# Designing a minibinder against Repressor protein C2

The target is Repressor protein C2: MTELFRRIMQKKIESRLEWNEIASNGGIKISSWMTGIPTSNPSDDDIRKIAPVLGTTYEWLKYGK

The starting binder: SDDEADRLLLRALRPFEREARRVLAEIARSEEDRRRLFLEVSIRFARRAGAALAGALAGGPLDEARFERDNREADRQGARDLERVRRAQ

Predicted structure:
């Protein structure tokens, strides 16, 4: 599992969101990331779409900053 | 097909997360402990469900029956993970 995916999970849990809500509100599909674990990451486009849904920033998700 | 794969994965993730949330609400000693334990078991399950979906896609067209069989194994492992957490508390 990549650090990016781990940070997405962390914010999801803090926000008490389900995956359905993230996919729907972000307008994204998650299956492509999860079929590629441990190495697959969401696209930059997807990260930008889900960051506000998760109450965080692109920079924090991608780089931990 | 992408829509179908996403639907199958979301359908698999939701029951496990709801069960994990229910178990951890019973046994976690603090909110921080609940988040940490939920993260741990959810990452493990997501890895297994993602692998099951990858396997179901390996032959080209999405093999839903294969996904369902492999995800039953993921569910059994998830249940064992939750039981380990329960015993450790």
């Amino acid at each position: 599992m990549t650090e990016l995916f781990r940070r997405i999970m962390q914010k999801k849990i803090e926000s008490r969101l389900e995956w359905n809500e993230i996919a729907s509100n972000g307008g994204i599909k998650i299956s492509s990331w999860m079929t590629g674990i441990p190495t697959s990451n969401p696209s930059d486009d997807d990260i930008r779409k889900i960051a506000p849904v998760l109450g965080t920033t692109y920079e924090w998700l991608k780089y931990g900053k | 097909s992408d829509d179908e794969a996403d639907r199958l994965l979301l359908r698999a993730l939701r029951p496990f997360e709801r069960e994990a949330r229910r178990v951890l609400a019973e046994i976690a000693r603090s909110e921080e402990d609940r988040r940490r334990l939920f993260l741990e078991v959810s990452i493990r399950f997501a890895r297994r469900a993602g692998a099951a979906l990858a396997g179901a896609l390996a032959g080209g067209p999405l093999d839903e029956a294969r996904f369902e069989r492999d995800n039953r194994e993921a569910d059994r492992q998830g249940a064992r993970d939750l039981e380990r957490v329960r015993r450790a508390q």

All structures and outcomes here are computed, with a predicted score rather than an experiment deciding each verdict.

## Step 1: Glu31 to Phe, Ser42 to Tyr

Problem: What do two aromatic rings do for the binder's second helix?

Solution: They are predicted to impair binding. Tyr42 rests against target Met9 and hydrogen-bonds to target Trp19, but binder Glu17 loses its own bond to that tryptophan. Phe31 gives up a salt bridge to target Arg16. The losses seem to outweigh the gains, and the starting design remains the template, our best so far.

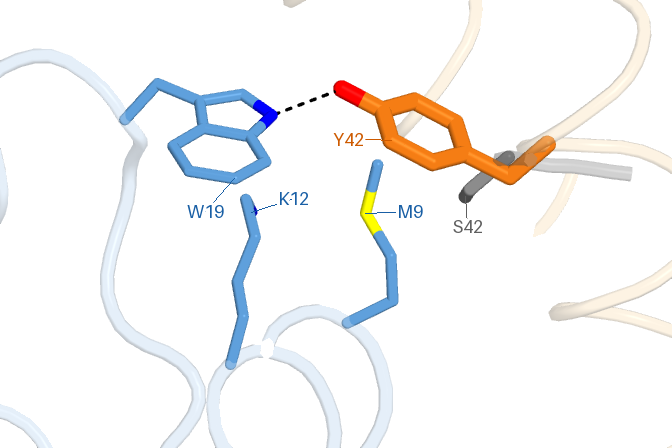
Ser42 to Tyr, with the old side chain gray, the new one orange, and target Met9, Lys12 and Trp19 blue. The close-ups each come from a single predicted structure, whose polar contacts are dashed; only those that persist from model to model count as bonds in the text.

## Step 2: Asp3 to Asn, Arg14 to Glu

Problem: What if the first helix has one charge removed and another reversed?

Solution: The pair is predicted to be neutral, so the template stays. Asn3 replaces a salt bridge to target Lys29 with a hydrogen bond. Binder positions 14 and 18 both lose their bridges to target Glu18, suggesting that these pairings are dispensable here.

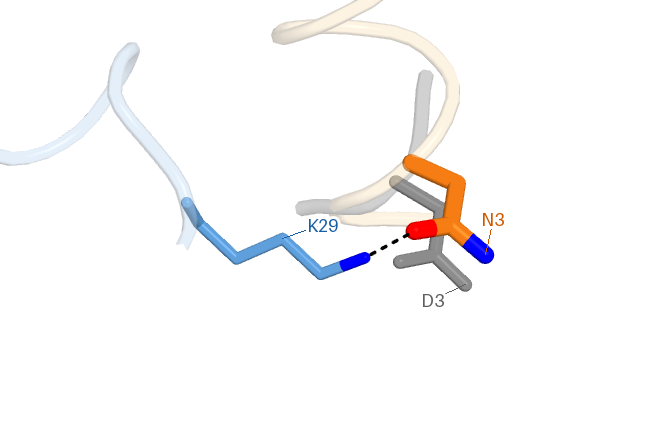
Asp3 to Asn beside target Lys29.

## Step 3: Ser42 to Glu

Problem: How does a longer, acidic side chain fare at this second-helix position?

Solution: It is predicted to boost binding. Serine only grazes target Met9, whereas glutamate lies against target Met9 and Ile13 and forms a salt bridge with target Lys12. Its carbon stem and charged tip plausibly suit a greasy patch bordered by a positive charge. Glu42 enters the template.

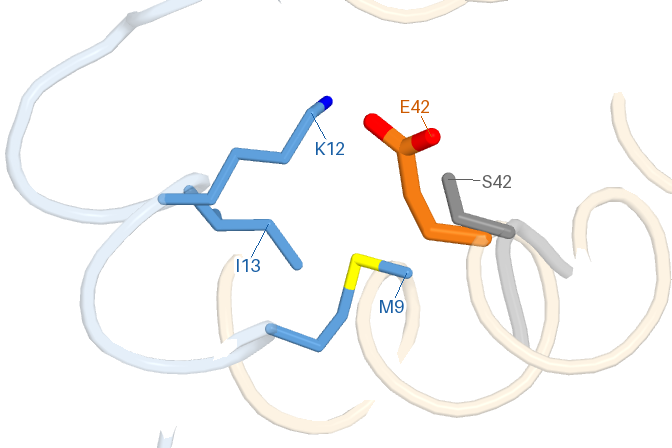
Ser42 to Glu with target Met9, Lys12 and Ile13.

## Step 4: Arg21 to Phe, Ala46 to Ser

Problem: What comes of a ring in the first helix and a hydroxyl in the second?

Solution: The modelled interaction gets stronger, and both substitutions are kept. Arg21 offers a hydrogen bond to the backbone of target Arg16 and a salt bridge to target Glu18; Phe21 instead lays a nonpolar surface against target Arg16 and Leu17. Ser46 retains alanine's contact with target Phe5 and adds target Met34. Either change could account for the gain.

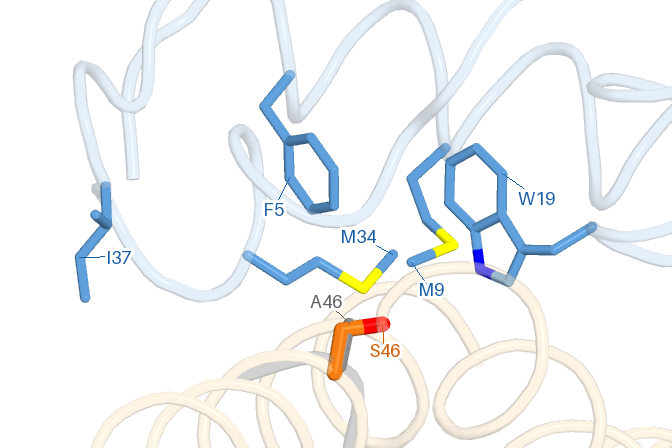
Ala46 to Ser among target Phe5, Met9, Trp19, Met34 and Ile37.

## Step 5: Arg34 to Met, Leu39 to Ala

Problem: What follows when the second helix sheds a charge and some bulk?

Solution: The variant is inferior by the score and is dropped. Met34 removes a positive charge from beside target Arg16, but also loses the packing against it. Ala39 hardly reaches target Ile13, where leucine covers both that residue and target Met9. Reduced surface contact is a likely cost.

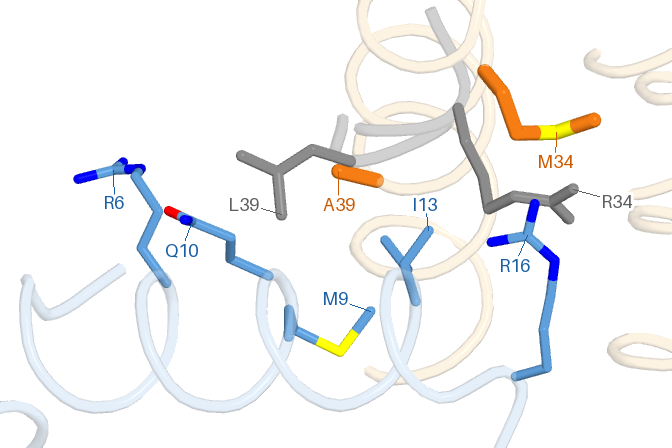
Leu39 to Ala and Arg34 to Met near target Met9, Ile13 and Arg16.

## Step 6: Arg14 to Trp, Gly50 to Ser

Problem: How does the template respond to a larger residue in each helix?

Solution: Predicted binding diminishes sharply, so neither is kept. Trp14 trades a salt bridge with target Glu18 for a hydrogen bond. Ser50 bonds to the backbone of target Met34, while binder Ser46 loses touch with that methionine. Crowding at either site is possible, but the contacts do not explain so large a drop.

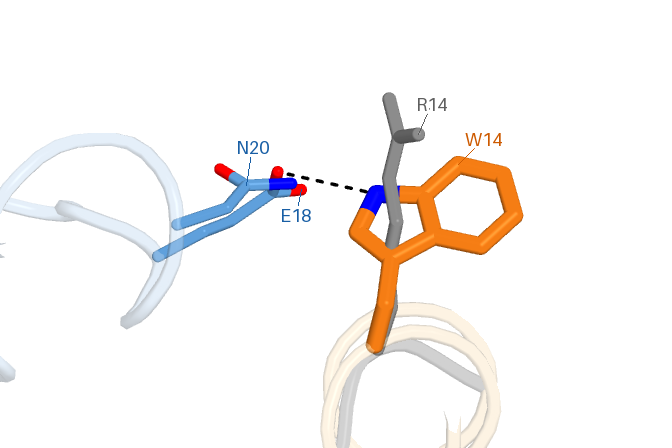
Arg14 to Trp beside target Glu18 and Asn20.

## Step 7: Ala5 to Asn, Glu17 to Arg

Problem: What do an amide and a charge reversal bring to the first helix?

Solution: They are predicted to be strongly deleterious, and the template stands. Position 5 only brushes target Ser31 either way. Arg17 gains a salt bridge to target Glu18, but abandons glutamate's bond to the backbone of target Trp19 and confronts target Lys12 with a like charge in place of a bridge. That makes the reversal the likelier cause.

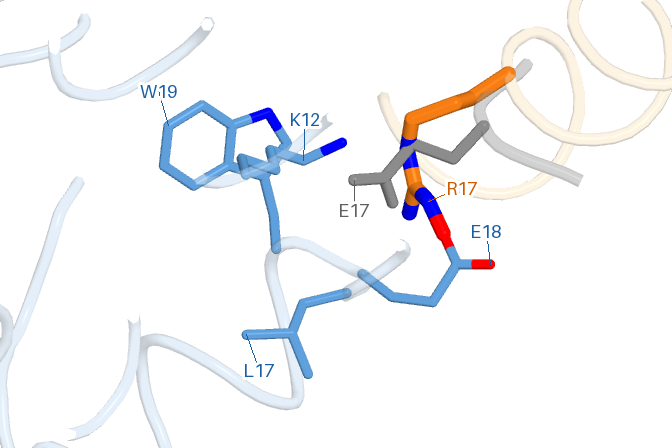
Glu17 to Arg with target Lys12, Leu17, Glu18 and Trp19.

## Step 8: Asp6 to Glu, Leu57 to Phe

Problem: Does it matter if a first-helix acid lengthens and a second-helix leucine turns aromatic?

Solution: Predicted binding is about the same, leaving the template unchanged. Glu6 preserves aspartate's hydrogen bonds to target Ile30 and Ser31, so either acid appears to fit. Phe57 makes no lasting contact, but leucine has little to begin with.

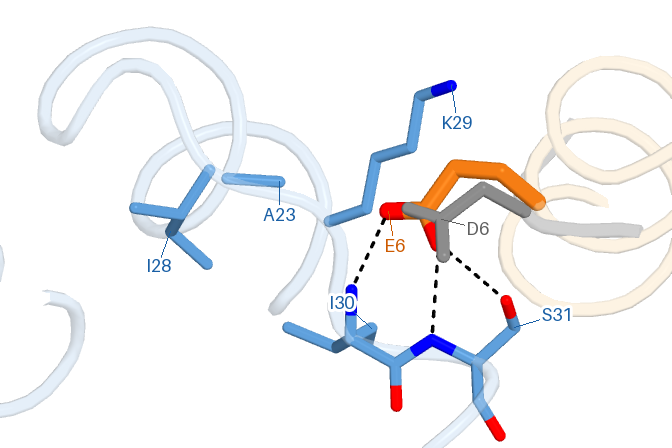
Asp6 to Glu near target Lys29, Ile30 and Ser31.

## Step 9: Asp2 to Leu, Arg14 to Tyr

Problem: What happens when two first-helix charges give way to more hydrophobic residues?

Solution: The result is far inferior by the score and is set aside. In the template, Asp2 skims target Lys29 and Ser31, and Arg14 pairs with target Glu18. The variant cannot be placed reliably on the target, so its contacts offer no explanation.

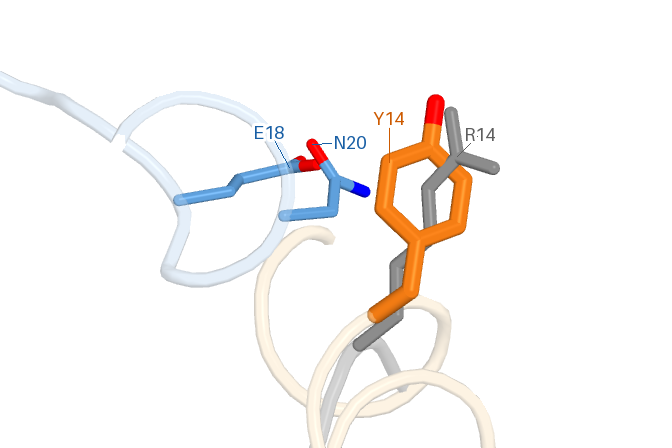
Arg14 to Tyr, overlaid on the earlier design's pose, with target Glu18 and Asn20.

## Step 10: Glu31 to Asp, Ala49 to Leu

Problem: How does the second helix take a shorter acid and a larger nonpolar residue?

Solution: The modelled interaction gets much weaker, and both are discarded. Position 49 has no stable target contact before or after. Asp31 keeps the negative charge yet loses the salt bridge to target Arg16, suggesting that glutamate's extra reach matters.

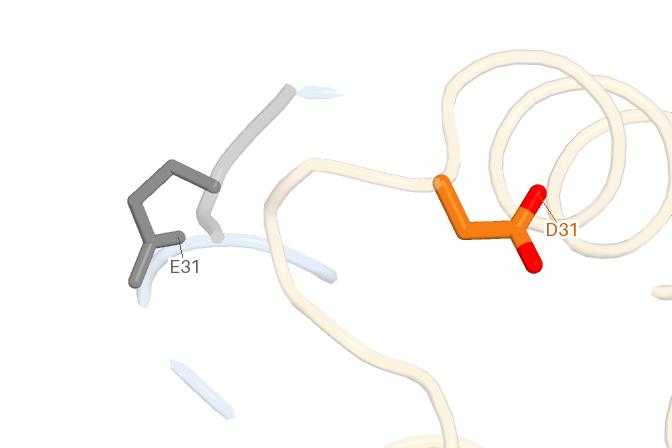
Glu31 to Asp, with the old binder overlaid on the new pose and no target residue near enough to draw.

## Step 11: Ala25 to Asp, Ser46 to Ile

Problem: What about an acid in the first helix and a branched hydrocarbon in the second?

Solution: Together they are predicted to improve binding, and both join the template. Asp25 forms a salt bridge with target Arg16 from a previously idle position. Ile46 exchanges target Phe5 for Met9 and Trp19 while retaining Met34, and binder Ile43 picks up the phenylalanine. Charge pairing and fuller hydrophobic packing may both contribute.

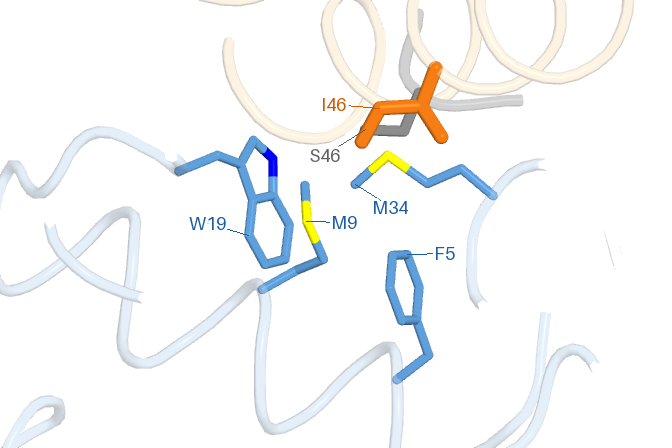
Ser46 to Ile among target Phe5, Met9, Trp19 and Met34.

## Step 12: Leu9 to Phe, Leu53 to Tyr

Problem: What if one leucine in each helix becomes aromatic?

Solution: This is predicted to diminish binding, so the leucines stay. Phe9 meets target Ser31 and Met34 just as leucine does. Tyr53 keeps target Thr35 and adds a hydrogen bond to target Ser31. However, binder Leu13 loses target Met34, hinting that the rings disturb nearby packing.

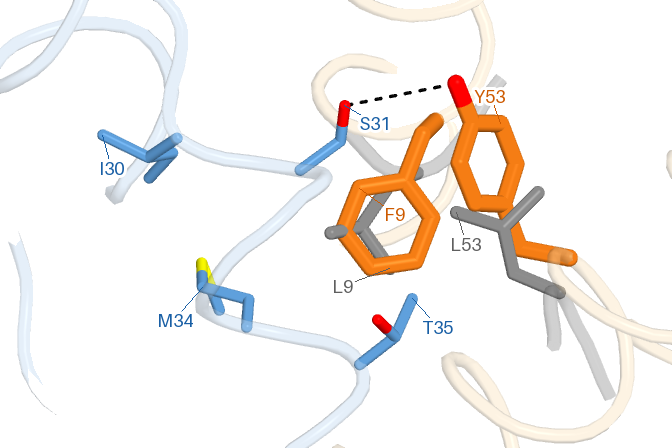
Leu9 to Phe and Leu53 to Tyr with target Ile30, Ser31, Met34 and Thr35.

## Step 13: Glu17 to Lys, Ala54 to Val

Problem: How do a first-helix charge reversal and a little more second-helix bulk combine?

Solution: They are predicted to impair binding severely and are not retained. Val54 touches target Thr35, as alanine does. Lys17 pairs with target Glu18 but forfeits the bridge to target Lys12 and the backbone bond to target Trp19. Arginine loses the same two links, which points to a preference for an acid here.

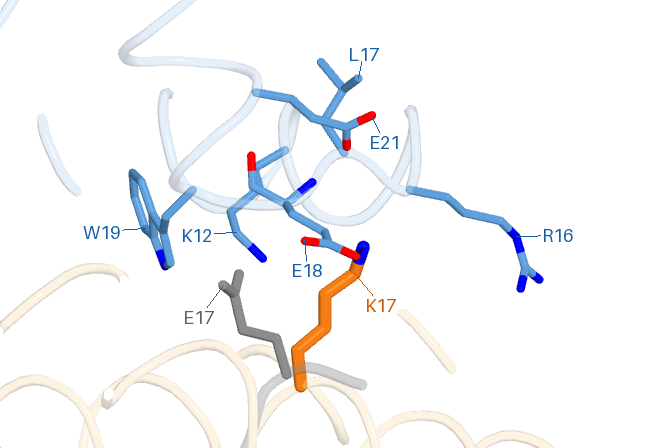
Glu17 to Lys near target Lys12, Glu18 and Trp19.

## Step 14: Glu42 to Met

Problem: What does a flexible, uncharged side chain do at this second-helix site?

Solution: The modelled interaction weakens, and Glu42 stays. Methionine still contacts target Met9, but loses the salt bridge to target Lys12 and the hydrogen bond that glutamate now makes to target Trp19. This lone substitution suggests that the acidic tip supplies something packing cannot.

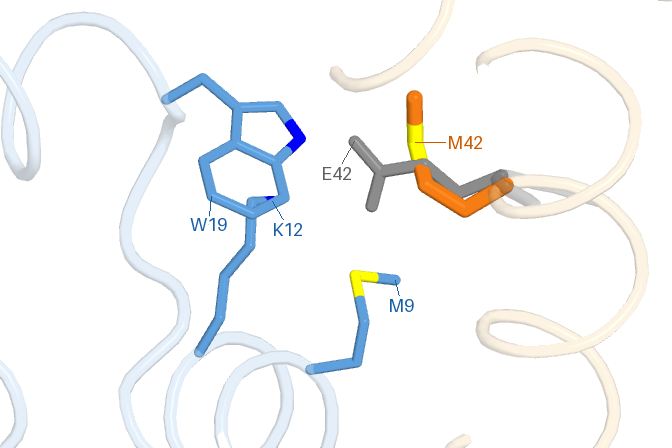
Glu42 to Met with target Met9, Lys12 and Trp19.

## Step 15: Glu31 to Leu

Problem: How does a branched nonpolar residue compare with this second-helix acid?

Solution: By the score it is far inferior, and the template keeps glutamate. The salt bridge to target Arg16 disappears with no steady contact in its place. Binder Arg34 and Arg35 also lose contacts with target Ile13, so Glu31 may anchor this whole stretch of helix.

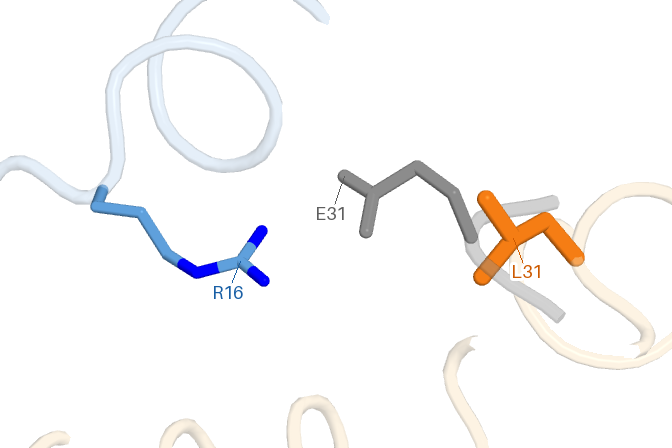
Glu31 to Leu beside target Arg16.

## Step 16: Asp6 to Trp

Problem: What is the effect of a large ring early in the first helix?

Solution: It is predicted to be highly deleterious, so Asp6 remains. Tryptophan leans on target Ala23, Ile30 and Ser31, but loses aspartate's hydrogen bonds to the backbone of the latter two and to the serine's side chain. Added bulk apparently cannot replace that polar fit.

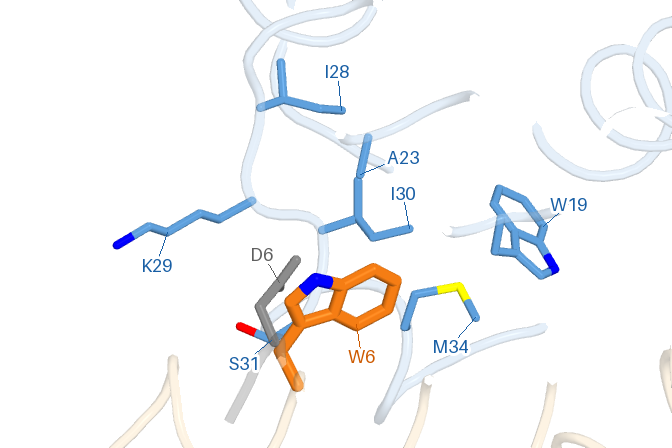
Asp6 to Trp near target Ala23, Lys29, Ile30 and Ser31.

## Step 17: Leu10 to Phe, Leu39 to Phe

Problem: How does phenylalanine fare at a packing site on each helix?

Solution: Predicted binding diminishes, and neither is adopted. Phe10 has leucine's target partners: Trp19, Asn20, Ala23 and Ile30. Phe39 extends its reach to target Met1 and Arg6, while binder Ile43 loses target Met9. Shape may count for more than size at one or both sites.

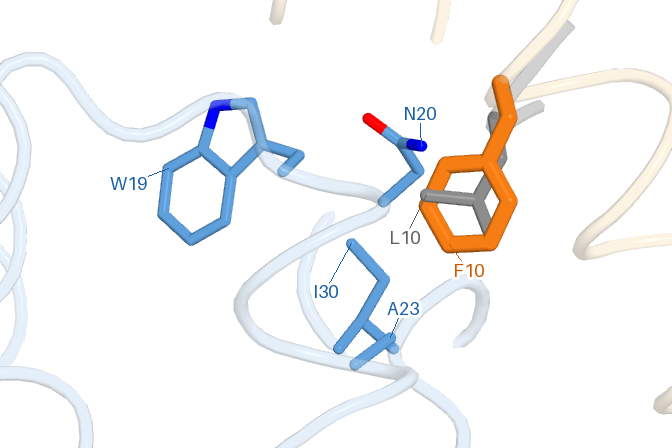
Leu10 to Phe among target Trp19, Asn20, Ala23 and Ile30.

## Step 18: Ala5 to Ser, Arg18 to His

Problem: What do a hydroxyl and an imidazole ring change in the first helix?

Solution: The pair is predicted to be deleterious and is left out. Position 5 still only grazes target Ser31. His18, probably uncharged, replaces a salt bridge to target Glu18 with a hydrogen bond and packing, and binder Arg14 loses its bridge too. Step 2 loses both bridges without a net penalty, so they are an incomplete explanation.

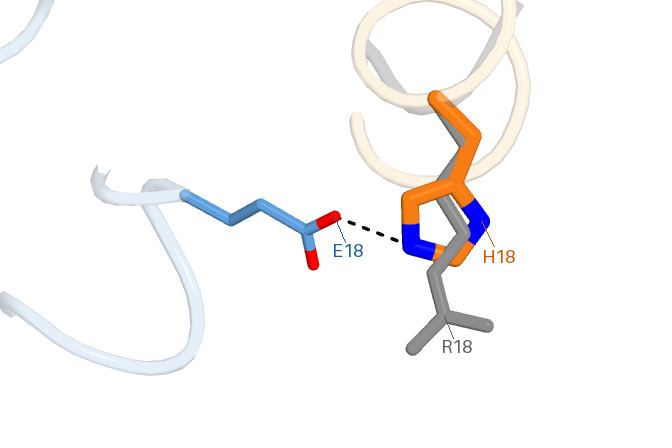
Arg18 to His beside target Glu18.

## Step 19: Arg35 to Glu, Leu53 to Phe

Problem: What results from a reversed charge and a new ring on the second helix?

Solution: The modelled interaction becomes far weaker, and the template holds. Glu35 still touches target Ile13, but sets a like charge beside target Glu14, where arginine forms a salt bridge. Phe53 adds target Ser31 while binder Leu13 loses target Met34, echoing step 12. Repulsion and disturbed packing could both play a part.

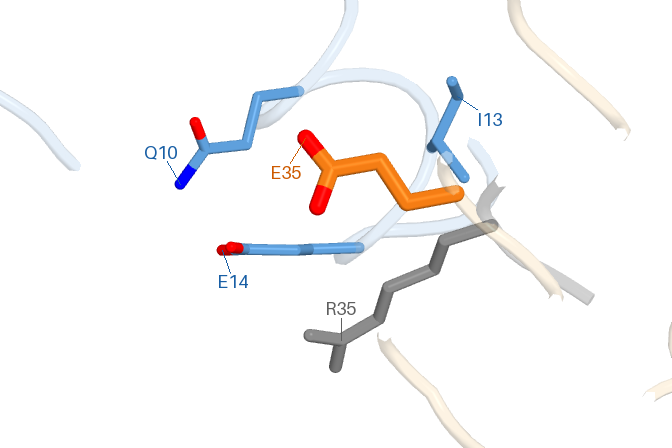
Arg35 to Glu with target Gln10, Ile13 and Glu14.

## The final design

The best design overall: SDDEADRLLLRALRPFEREAFRVLDEIARSEEDRRRLFLEVEIRFIRRAGAALAGALAGGPLDEARFERDNREADRQGARDLERVRRAQ

It carries Arg21 to Phe, Ala25 to Asp, Ser42 to Glu and Ala46 to Ile, the last by way of serine. It is far superior to the start by the score, and its interface is predicted with confidence.

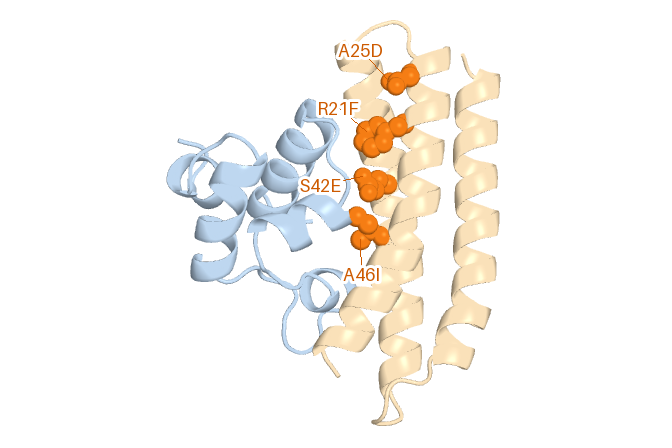
The final complex, with the target pale blue, the binder pale orange and side chains that differ from the start as orange spheres.

## What this target wants from a binder

The predictions favor well-placed acids. Single substitutions support binder Asp6 against target Ile30 and Ser31, Glu31 against target Arg16, and Glu42 against target Lys12 and Trp19. Paired substitutions suggest keeping binder Glu17, and that glutamate also serves at position 6.

They also favor moderately sized nonpolar side chains: binder Leu9, Leu10, Leu13, Leu39, Ile43 and Ile46 cover the target surface around Met9, Ile13, Trp19 and Met34. Binder Phe21 and Asp25 add packing and charge pairing at target Arg16, although, like Ile46, neither is tested alone.

The predictions discourage removing the key acids, placing a positive charge at binder position 17, or setting an acid at position 35 opposite target Glu14. Variants with aromatic rings at binder positions 6, 9, 10, 14, 39 or 53 also fare worse, though only position 6 is tested in isolation.